Fitting a nanobody to a Pseudomonas RelE/ParE family toxin

A surface that mixes oily side chains with charged ones sets a binder two tasks at once. It must cover the hydrophobic groups closely enough to displace water, while leaving each nearby charge either solvated or paired with a polar partner. The site considered here, on a type II toxin-antitoxin system RelE/ParE family toxin from Pseudomonas, poses this problem across helices and a neighbouring strand.

The target sequence is: MKVRFRPEAELELTEARDWYAACAPGLGREFLRALDTCLEGVLLYPQAHPLVHGEVRRALFRQFPYSLTFRIETDGILVISCRHYRQKPISRA

The starting binder is a nanobody (VHH): ELQLVESGGGLVQAGGSLTVSCAASGFKFSFWSMGWSRQAPGKERELVAYIDPDGVTKYEDTVKGRFTISRDNAKNTLYLQMNSLKPEDTAMYYCARSYSTTLSLGYWGQGTQVTVSG

Predicted structure:
Amino acid sequence: MKVRFRPEAELELTEARDWYAACAPGLGREFLRALDTCLEGVLLYPQAHPLVHGEVRRALFRQFPYSLTFRIETDGILVISCRHYRQKPISRA
Amino acid sequence: ELQLVESGGGLVQAGGSLTVSCAASGFKFSFWSMGWSRQAPGKERELVAYIDPDGVTKYEDTVKGRFTISRDNAKNTLYLQMNSLKPEDTAMYYCARSYSTTLSLGYWGQGTQVTVSG
Repeated sequence: MKVRFRPEAELELTEARDWYAACAPGLGREFLRALDTCLEGVLLYPQAHPLVHGEVRRALFRQFPYSLTFRIETDGILVISCRHYRQKPISRA
Repeated sequence: ELQLVESGGGLVQAGGSLTVSCAASGFKFSFWSMGWSRQAPGKERELVAYIDPDGVTKYEDTVKGRFTISRDNAKNTLYLQMNSLKPEDTAMYYCARSYSTTLSLGYWGQGTQVTVSG
């Protein structure tokens, strides 16, 4: 199963990592570790994650107030967004 | 846990060839896009080459035709074959698990030094 990212998701992840890195030493790395943990859960049980609209599903980070949205594809997953819980839901697919 | 270990760097004369490799562990290598980046002293790190899980490649324009990225999913190993090396290719070369076709996000190894003398 393969992992791909939309350019928008790459930017959102980079901005979040950089924000945490500016908050405290090592916190950007902890954010990326949380991303890896979240993605491991998505890859293991992609269909266990709730639909939010259309074919788009959401997975929550542990210990950070962020979630991923993703779509299941024939041979993997496509990560569509990474957003803070207080941001409005997006309709991007 | 997650480890990327580069090797194969060294000193080579201009016009020569060199292969660097990256041993990966701690993740499912075949699921991920991989890449090579490089950083010369005093310069920003730049993407050199990228390969997705299906073997589809992309190259930075200045290395296209001279460098070849490849992967062996059975051995969890990423390769960069560098031909027709130039002094401007001198840099620390980093293996990366990439979330992106740019240098913005991902995990990097410790790097392996490639030095091209004229």

Every structure and binding outcome here comes from prediction, and none from measurement. Residues are numbered sequentially along each chain, without an antibody numbering scheme, and CDR1, CDR2 and CDR3 are the nanobody's recognition loops. Each variant is made from the best design so far, called the working design, and compared with it. Substitutions are always in the binder.

The first variant carries F31R, exchanging an aromatic ring in CDR1 for a long, positively charged side chain. The starting design cannot be placed reliably on the target, so F31 has no assignable partners. The modelled interaction stays about the same, and the starting sequence remains the working design. The arginine variant is just as hard to place, leaving no contacts to interpret.

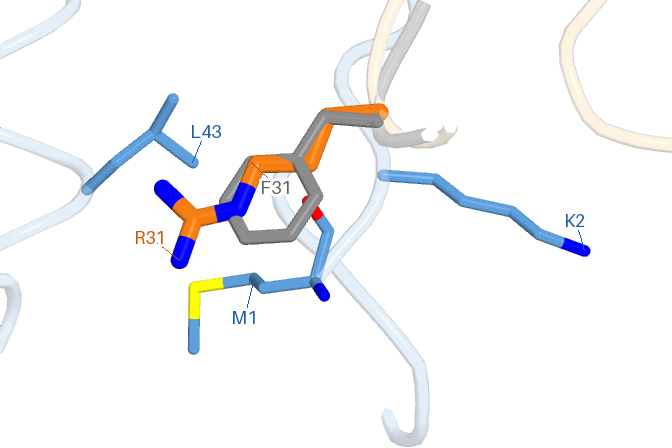
F31R is shown near target M1, K2 and L43, with the old side chain gray, the new one orange and the target's residues blue. Only one of the repeated predictions is pictured each time, with dashes for its possible hydrogen bonds; the description keeps to bonds found in a majority of the models.

D52L removes a negative charge from CDR2, while T101G strips a side chain from CDR3. Neither original residue has defined contacts at this stage. Together they underperform in silico and are dropped. The binding geometry is still uncertain, and the loss cannot be assigned to either substitution.

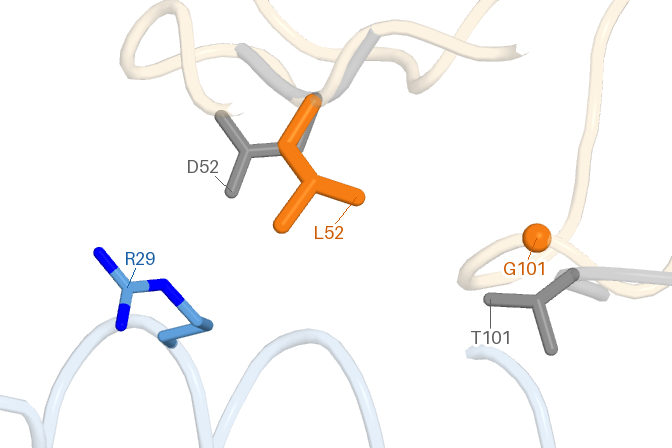
D52L and T101G are shown with target R29, the old binder laid onto the new pose.

In CDR3, R97Y and L105D replace an arginine and a leucine whose partners are likewise undefined. The modelled interaction gets weaker, so both original residues stay. The pair shifts the loop toward negative charge, but without a dependable pose there is no structural explanation for the result.

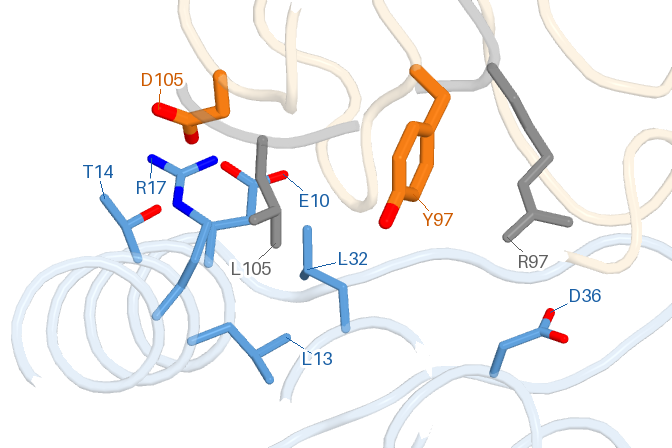
R97Y and L105D are shown with target E10, L13, T14, R17, L32 and D36.

P53E puts glutamate in place of a CDR2 proline that has no established contact. This variant underperforms in silico and is set aside. It also lacks a settled position on the target. Proline restricts the backbone, so a loss of loop shape is one possible cause, and the added charge is another.

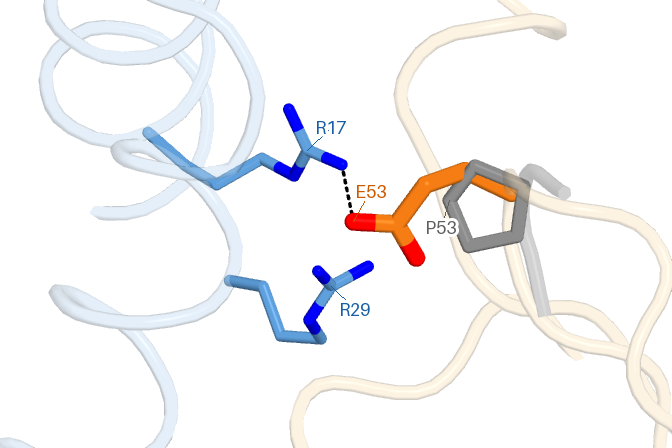
P53E is shown with target R17 and R29, the old binder laid onto the new pose.

The binder's R97 and L105, still without known partners, now change through R97H and L105K. The result is a weaker modelled interaction, and the starting design stays. No reliable contacts emerge to explain it. Two different pairs of replacements have cost something here, although neither separates the two positions.

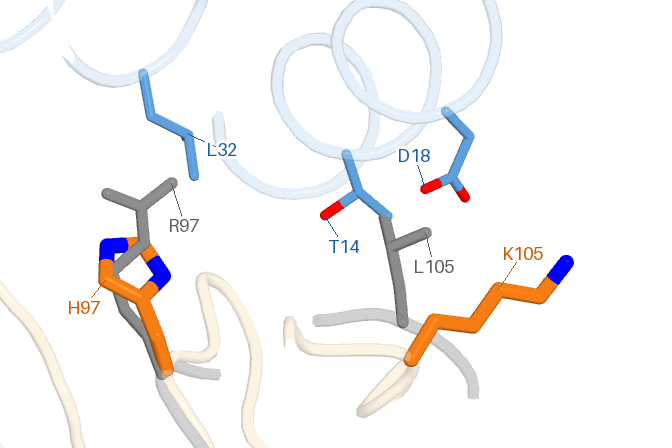
R97H and L105K are shown with target T14, D18 and L32, the old binder laid onto the new pose.

S100G removes the small polar side chain of a CDR3 serine, whose contacts in the starting design are unresolved. The variant outperforms the start in silico and becomes the working design. The nanobody now takes a credible pose, with G100 just grazing target F5 and E10. Since glycine contributes so little contact itself, the likely benefit is room or backbone freedom that lets its neighbours settle against the target.

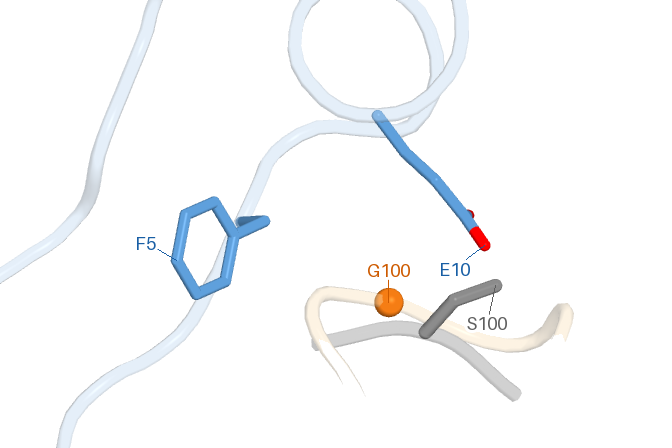
S100G is shown with target F5 and E10.

T102V swaps a hydroxyl for a methyl group in CDR3. The threonine rests against target E10 and hydrogen-bonds to it through both backbone and side chain. In silico the variant performs about equally, and T102 is retained. Valine still lies against E10 but makes neither hydrogen bond. New bonds from binder T101 to target E10 and from binder Y107 to target D36 may make up the difference.

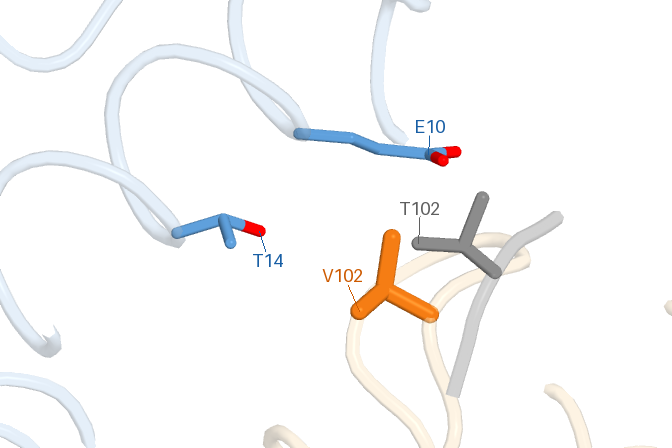
T102V is shown with target E10 and T14.

T102Y replaces the same threonine, with its packing and hydrogen bonds to target E10, by a large aromatic residue. The modelled interaction weakens, and the substitution is discarded. Tyrosine preserves the backbone hydrogen bond but loses the side-chain bond and the packing. Its hydroxyl sits much farther from the backbone than threonine's, probably too far out to serve the same carboxylate.

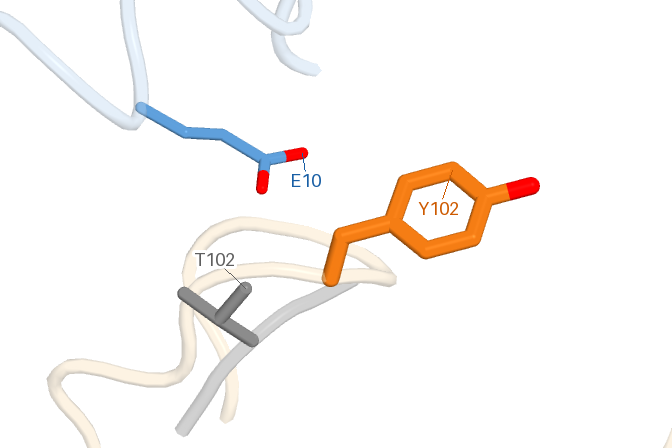
T102Y is shown with target E10.

Y99R changes a CDR3 tyrosine that lies against target F5 and L35. The variant underperforms in silico by a wide margin, so Y99 stays. With arginine here, the nanobody can no longer be placed with confidence. Phenylalanine and leucine offer a good surface for an aromatic ring but nothing to compensate a buried charge, which plausibly accounts for the loss.

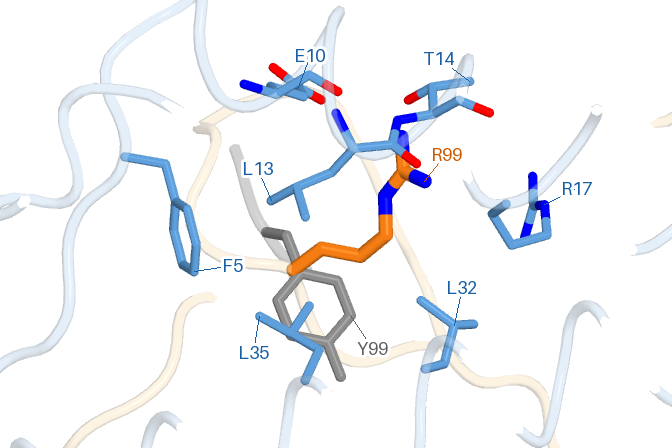
Y99R is shown with target F5, E10, L13, T14, R17, L32 and L35, the variant laid onto the earlier design's pose.

With T102I, a branched hydrocarbon replaces the threonine that touches and hydrogen-bonds to target E10. The modelled interaction is essentially unchanged, and the working design keeps threonine. Isoleucine retains only the packing, while binder T101 gains a hydrogen bond to E10. Binder S104 loses its backbone hydrogen bond to target R17, and binder L105 its contact with target T14. Threonine, valine and isoleucine all branch close to the backbone, unlike tyrosine, suggesting that compact shape matters more here than a hydroxyl.

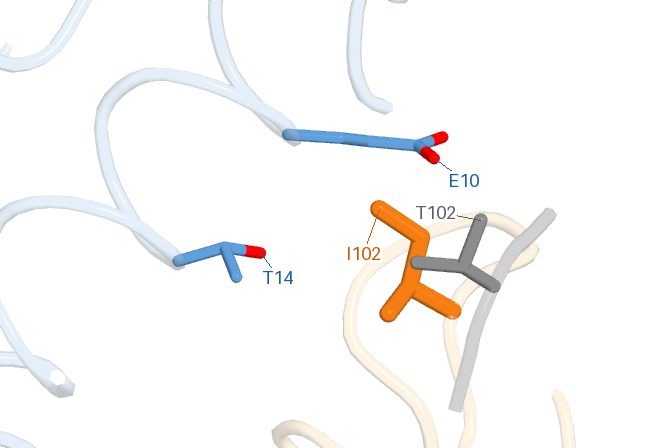
T102I is shown with target E10 and T14.

R97N shortens and neutralizes the CDR3 arginine, which in the working design forms a salt bridge with target D36. The modelled interaction gets much weaker, and R97 is kept. The variant has no dependable pose. Asparagine can donate hydrogen bonds but has neither arginine's reach nor its charge, so this single substitution points to the salt bridge as a likely anchor.

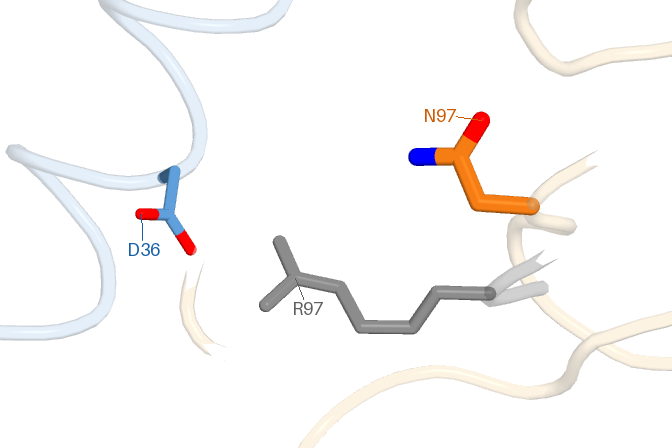
R97N is shown with target D36.

G100Y introduces a bulky ring where glycine sits in light contact with target F5 and E10. It heavily underperforms in silico and is not carried forward. The predicted pose becomes unreliable. Although a nearby phenylalanine might seem to invite an aromatic partner, there is probably no space for one, or the loop needs a conformation that only glycine readily adopts.

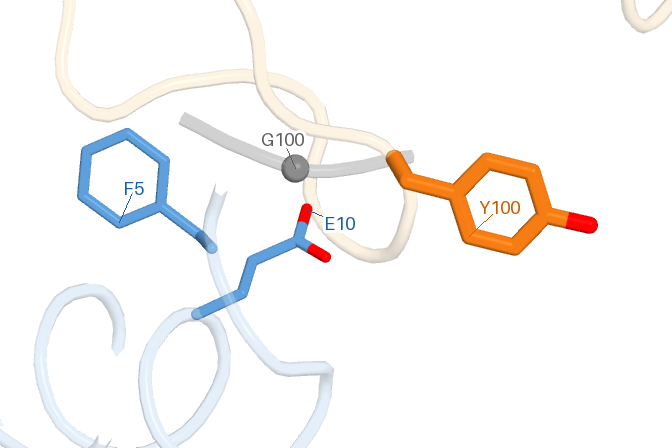
G100Y is shown with target F5 and E10, the variant laid onto the earlier design's pose.

S98F and Y107E alter two CDR3 residues with marginal contacts, the serine to target F5 and the tyrosine to target R29. The pair makes little difference in silico, leaving the working design as it is. F98 finds no consistent partner, and E107 only brushes target L32. Binder Y99 gains contact with target L39 and binder T101 a hydrogen bond to target E10, while binder L105 loses contact with target T14. These shifts may balance out, as may the two substitutions themselves.

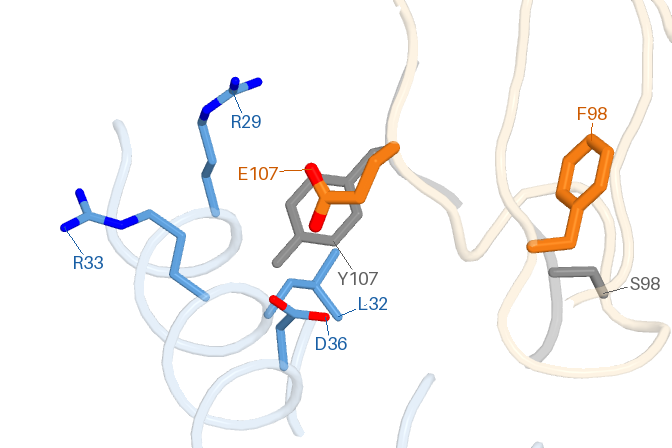
S98F and Y107E are shown with target R29, L32, R33 and D36.

F31Y in CDR1 comes together with S104L in CDR3. F31 lies against target M1 and L43 and shares a backbone-to-backbone hydrogen bond with target V3. S104 hydrogen-bonds to target T14 and, through its backbone, to target R17. The modelled interaction gets stronger, and both substitutions join S100G in the working design. Y31 keeps the M1 contact and the V3 bond but not the L43 contact, while L104 has no persistent target partner. These contacts do not explain the gain, and neither substitution can take the credit alone.

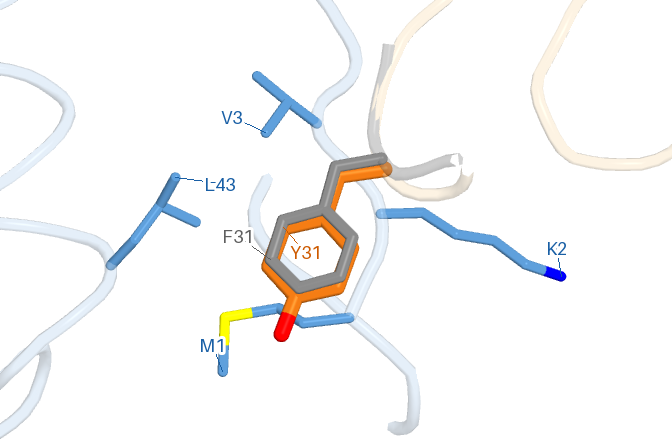
F31Y is shown with target M1, K2, V3 and L43.

W32R is paired with G100Y. The CDR1 tryptophan covers target V3, F5 and L39, and the glycine lightly touches target F5 and E10. A far weaker modelled interaction follows, and neither change is kept. The variant has no trustworthy placement. Putting a charge against three hydrophobic residues looks costly, but G100Y alone was very damaging earlier, so the effect of W32R remains unknown.

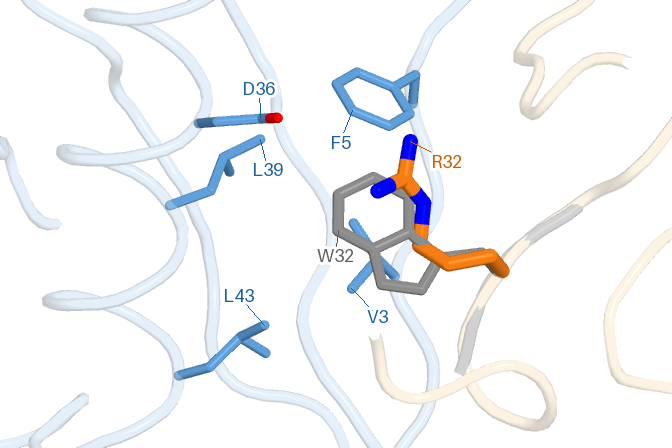
W32R is shown with target V3, F5, D36, L39 and L43, the variant laid onto the earlier design's pose.

G100R puts a positive side chain on the glycine that skims target F5 and the acidic E10. In silico it underperforms severely, so glycine stays. Arginine presses against E10 without forming a salt bridge. Binder Y31 gains contact with target L43, but binder Y99 loses a hydrogen bond to target D36, and binder T102 loses its backbone bond to E10. The added bulk seems to disturb the loop, showing why a nearby opposite charge is not always an opportunity.

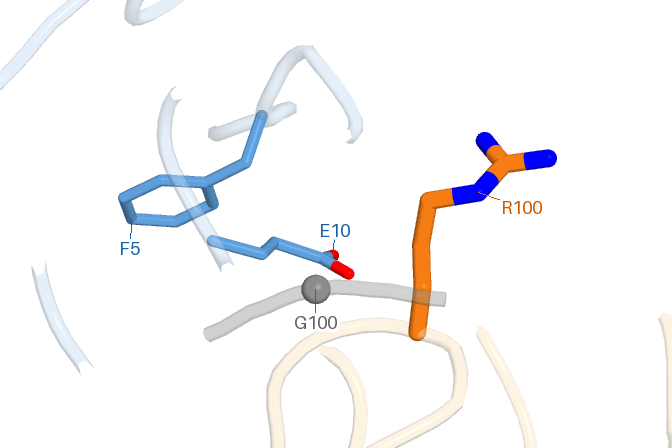
G100R is shown with target F5 and E10.

Y31F restores the original CDR1 phenylalanine, alongside L103P in CDR3. Y31 contacts target M1 and bonds to the backbone of target V3, while L103 rests on target E10 and T14 and makes a backbone hydrogen bond to E10. The modelled interaction weakens sharply, and the pair is rejected. F31 keeps the tyrosine's contacts and adds target L43, whereas P103 loses steady contact altogether. Proline is the likelier cause, since it lacks the amide hydrogen needed to bond to a carboxylate, though this variant does not isolate it.

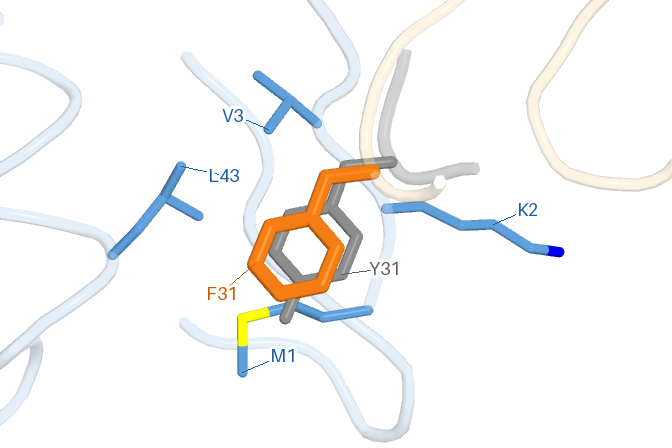
Y31F is shown with target M1, K2, V3 and L43.

G106A adds a methyl group to a CDR3 glycine that has no regular contact with the target. The variant outperforms the working design in silico by a large margin and takes its place. Alanine itself only grazes target L32, but binder Y31 now lies against target L43 and binder Y99 against target D36. So small a direct contact suggests an indirect benefit, perhaps because alanine narrows the loop's range of conformations toward one that fits.

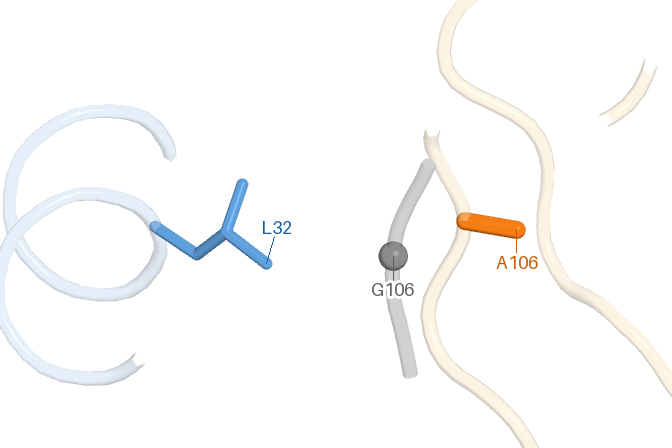
G106A is shown with target L32.

G100S returns the starting serine to the position where glycine lightly meets target F5 and E10. The modelled interaction becomes much weaker, and G100 is retained. Serine sits against E10, while binder T102 loses both its backbone and side-chain hydrogen bonds to that residue and binder Y99 loses contact with target L32. Serine, arginine and tyrosine differ widely in chemistry yet all do poorly here, which suggests that having a side chain at all is the problem.

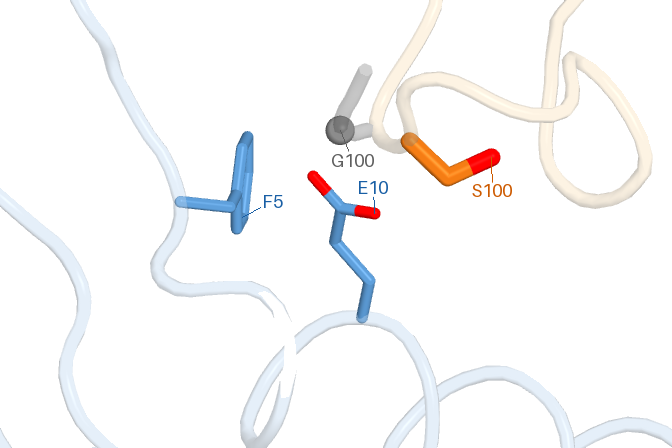
G100S is shown with target F5 and E10.

The best design overall carries F31Y, S100G, S104L and G106A. It far outperforms the starting nanobody in silico, and its interface is predicted with confidence.

Its sequence is: ELQLVESGGGLVQAGGSLTVSCAASGFKFSYWSMGWSRQAPGKERELVAYIDPDGVTKYEDTVKGRFTISRDNAKNTLYLQMNSLKPEDTAMYYCARSYGTTLLLAYWGQGTQVTVSG

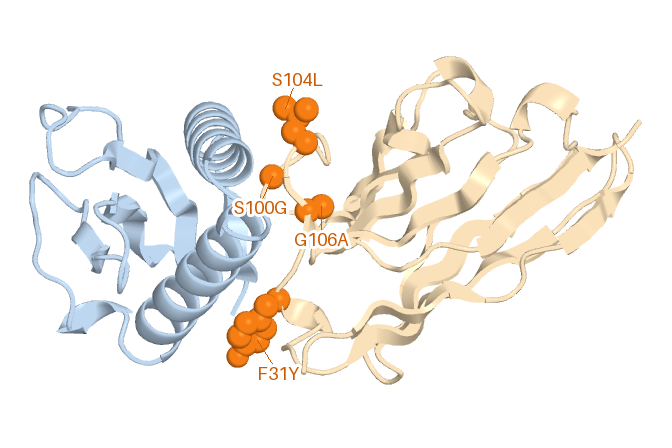
The whole final complex is shown with the target pale blue, the binder pale orange and the side chains that differ from the start as orange spheres.

The predictions favor a binder that covers this target's hydrophobic residues with aromatic rings. Binder Y99 lies against target F5, L32, L35 and D36 and hydrogen-bonds to D36, while binder W32 covers target V3, F5 and L39. Binder Y31 meets target M1 and L43 and pairs its backbone with that of target V3. An aliphatic residue, binder L105, extends the coverage over target L13, T14, R17 and L32. Of these, Y99 has the clearest support from a single substitution.

Around those rings, the predictions favor partners for the target's charges. Binder R97 supplies the long positive side chain that reaches target D36. Target E10 accepts backbone hydrogen bonds from binder T101 and T102 and another from the T102 hydroxyl, although valine or isoleucine at 102 does about as well. In CDR2, binder D52 forms a salt bridge with target R4, binder D54 with target K2 and R4, and binder P53 rests against K2. D54 also sits close to the like charge of target D75, a possible cost that no variant tests.

Above all, the predictions favor a CDR3 that can lie close to the target, with glycine at binder position 100 and alanine at 106. Y31 and L104 are supported only as a pair. The changes to avoid in the binder are a side chain at 100, a positive charge in place of the ring at 99, a short neutral residue at 97, a bulky aromatic at 102 and, less certainly, proline at 103.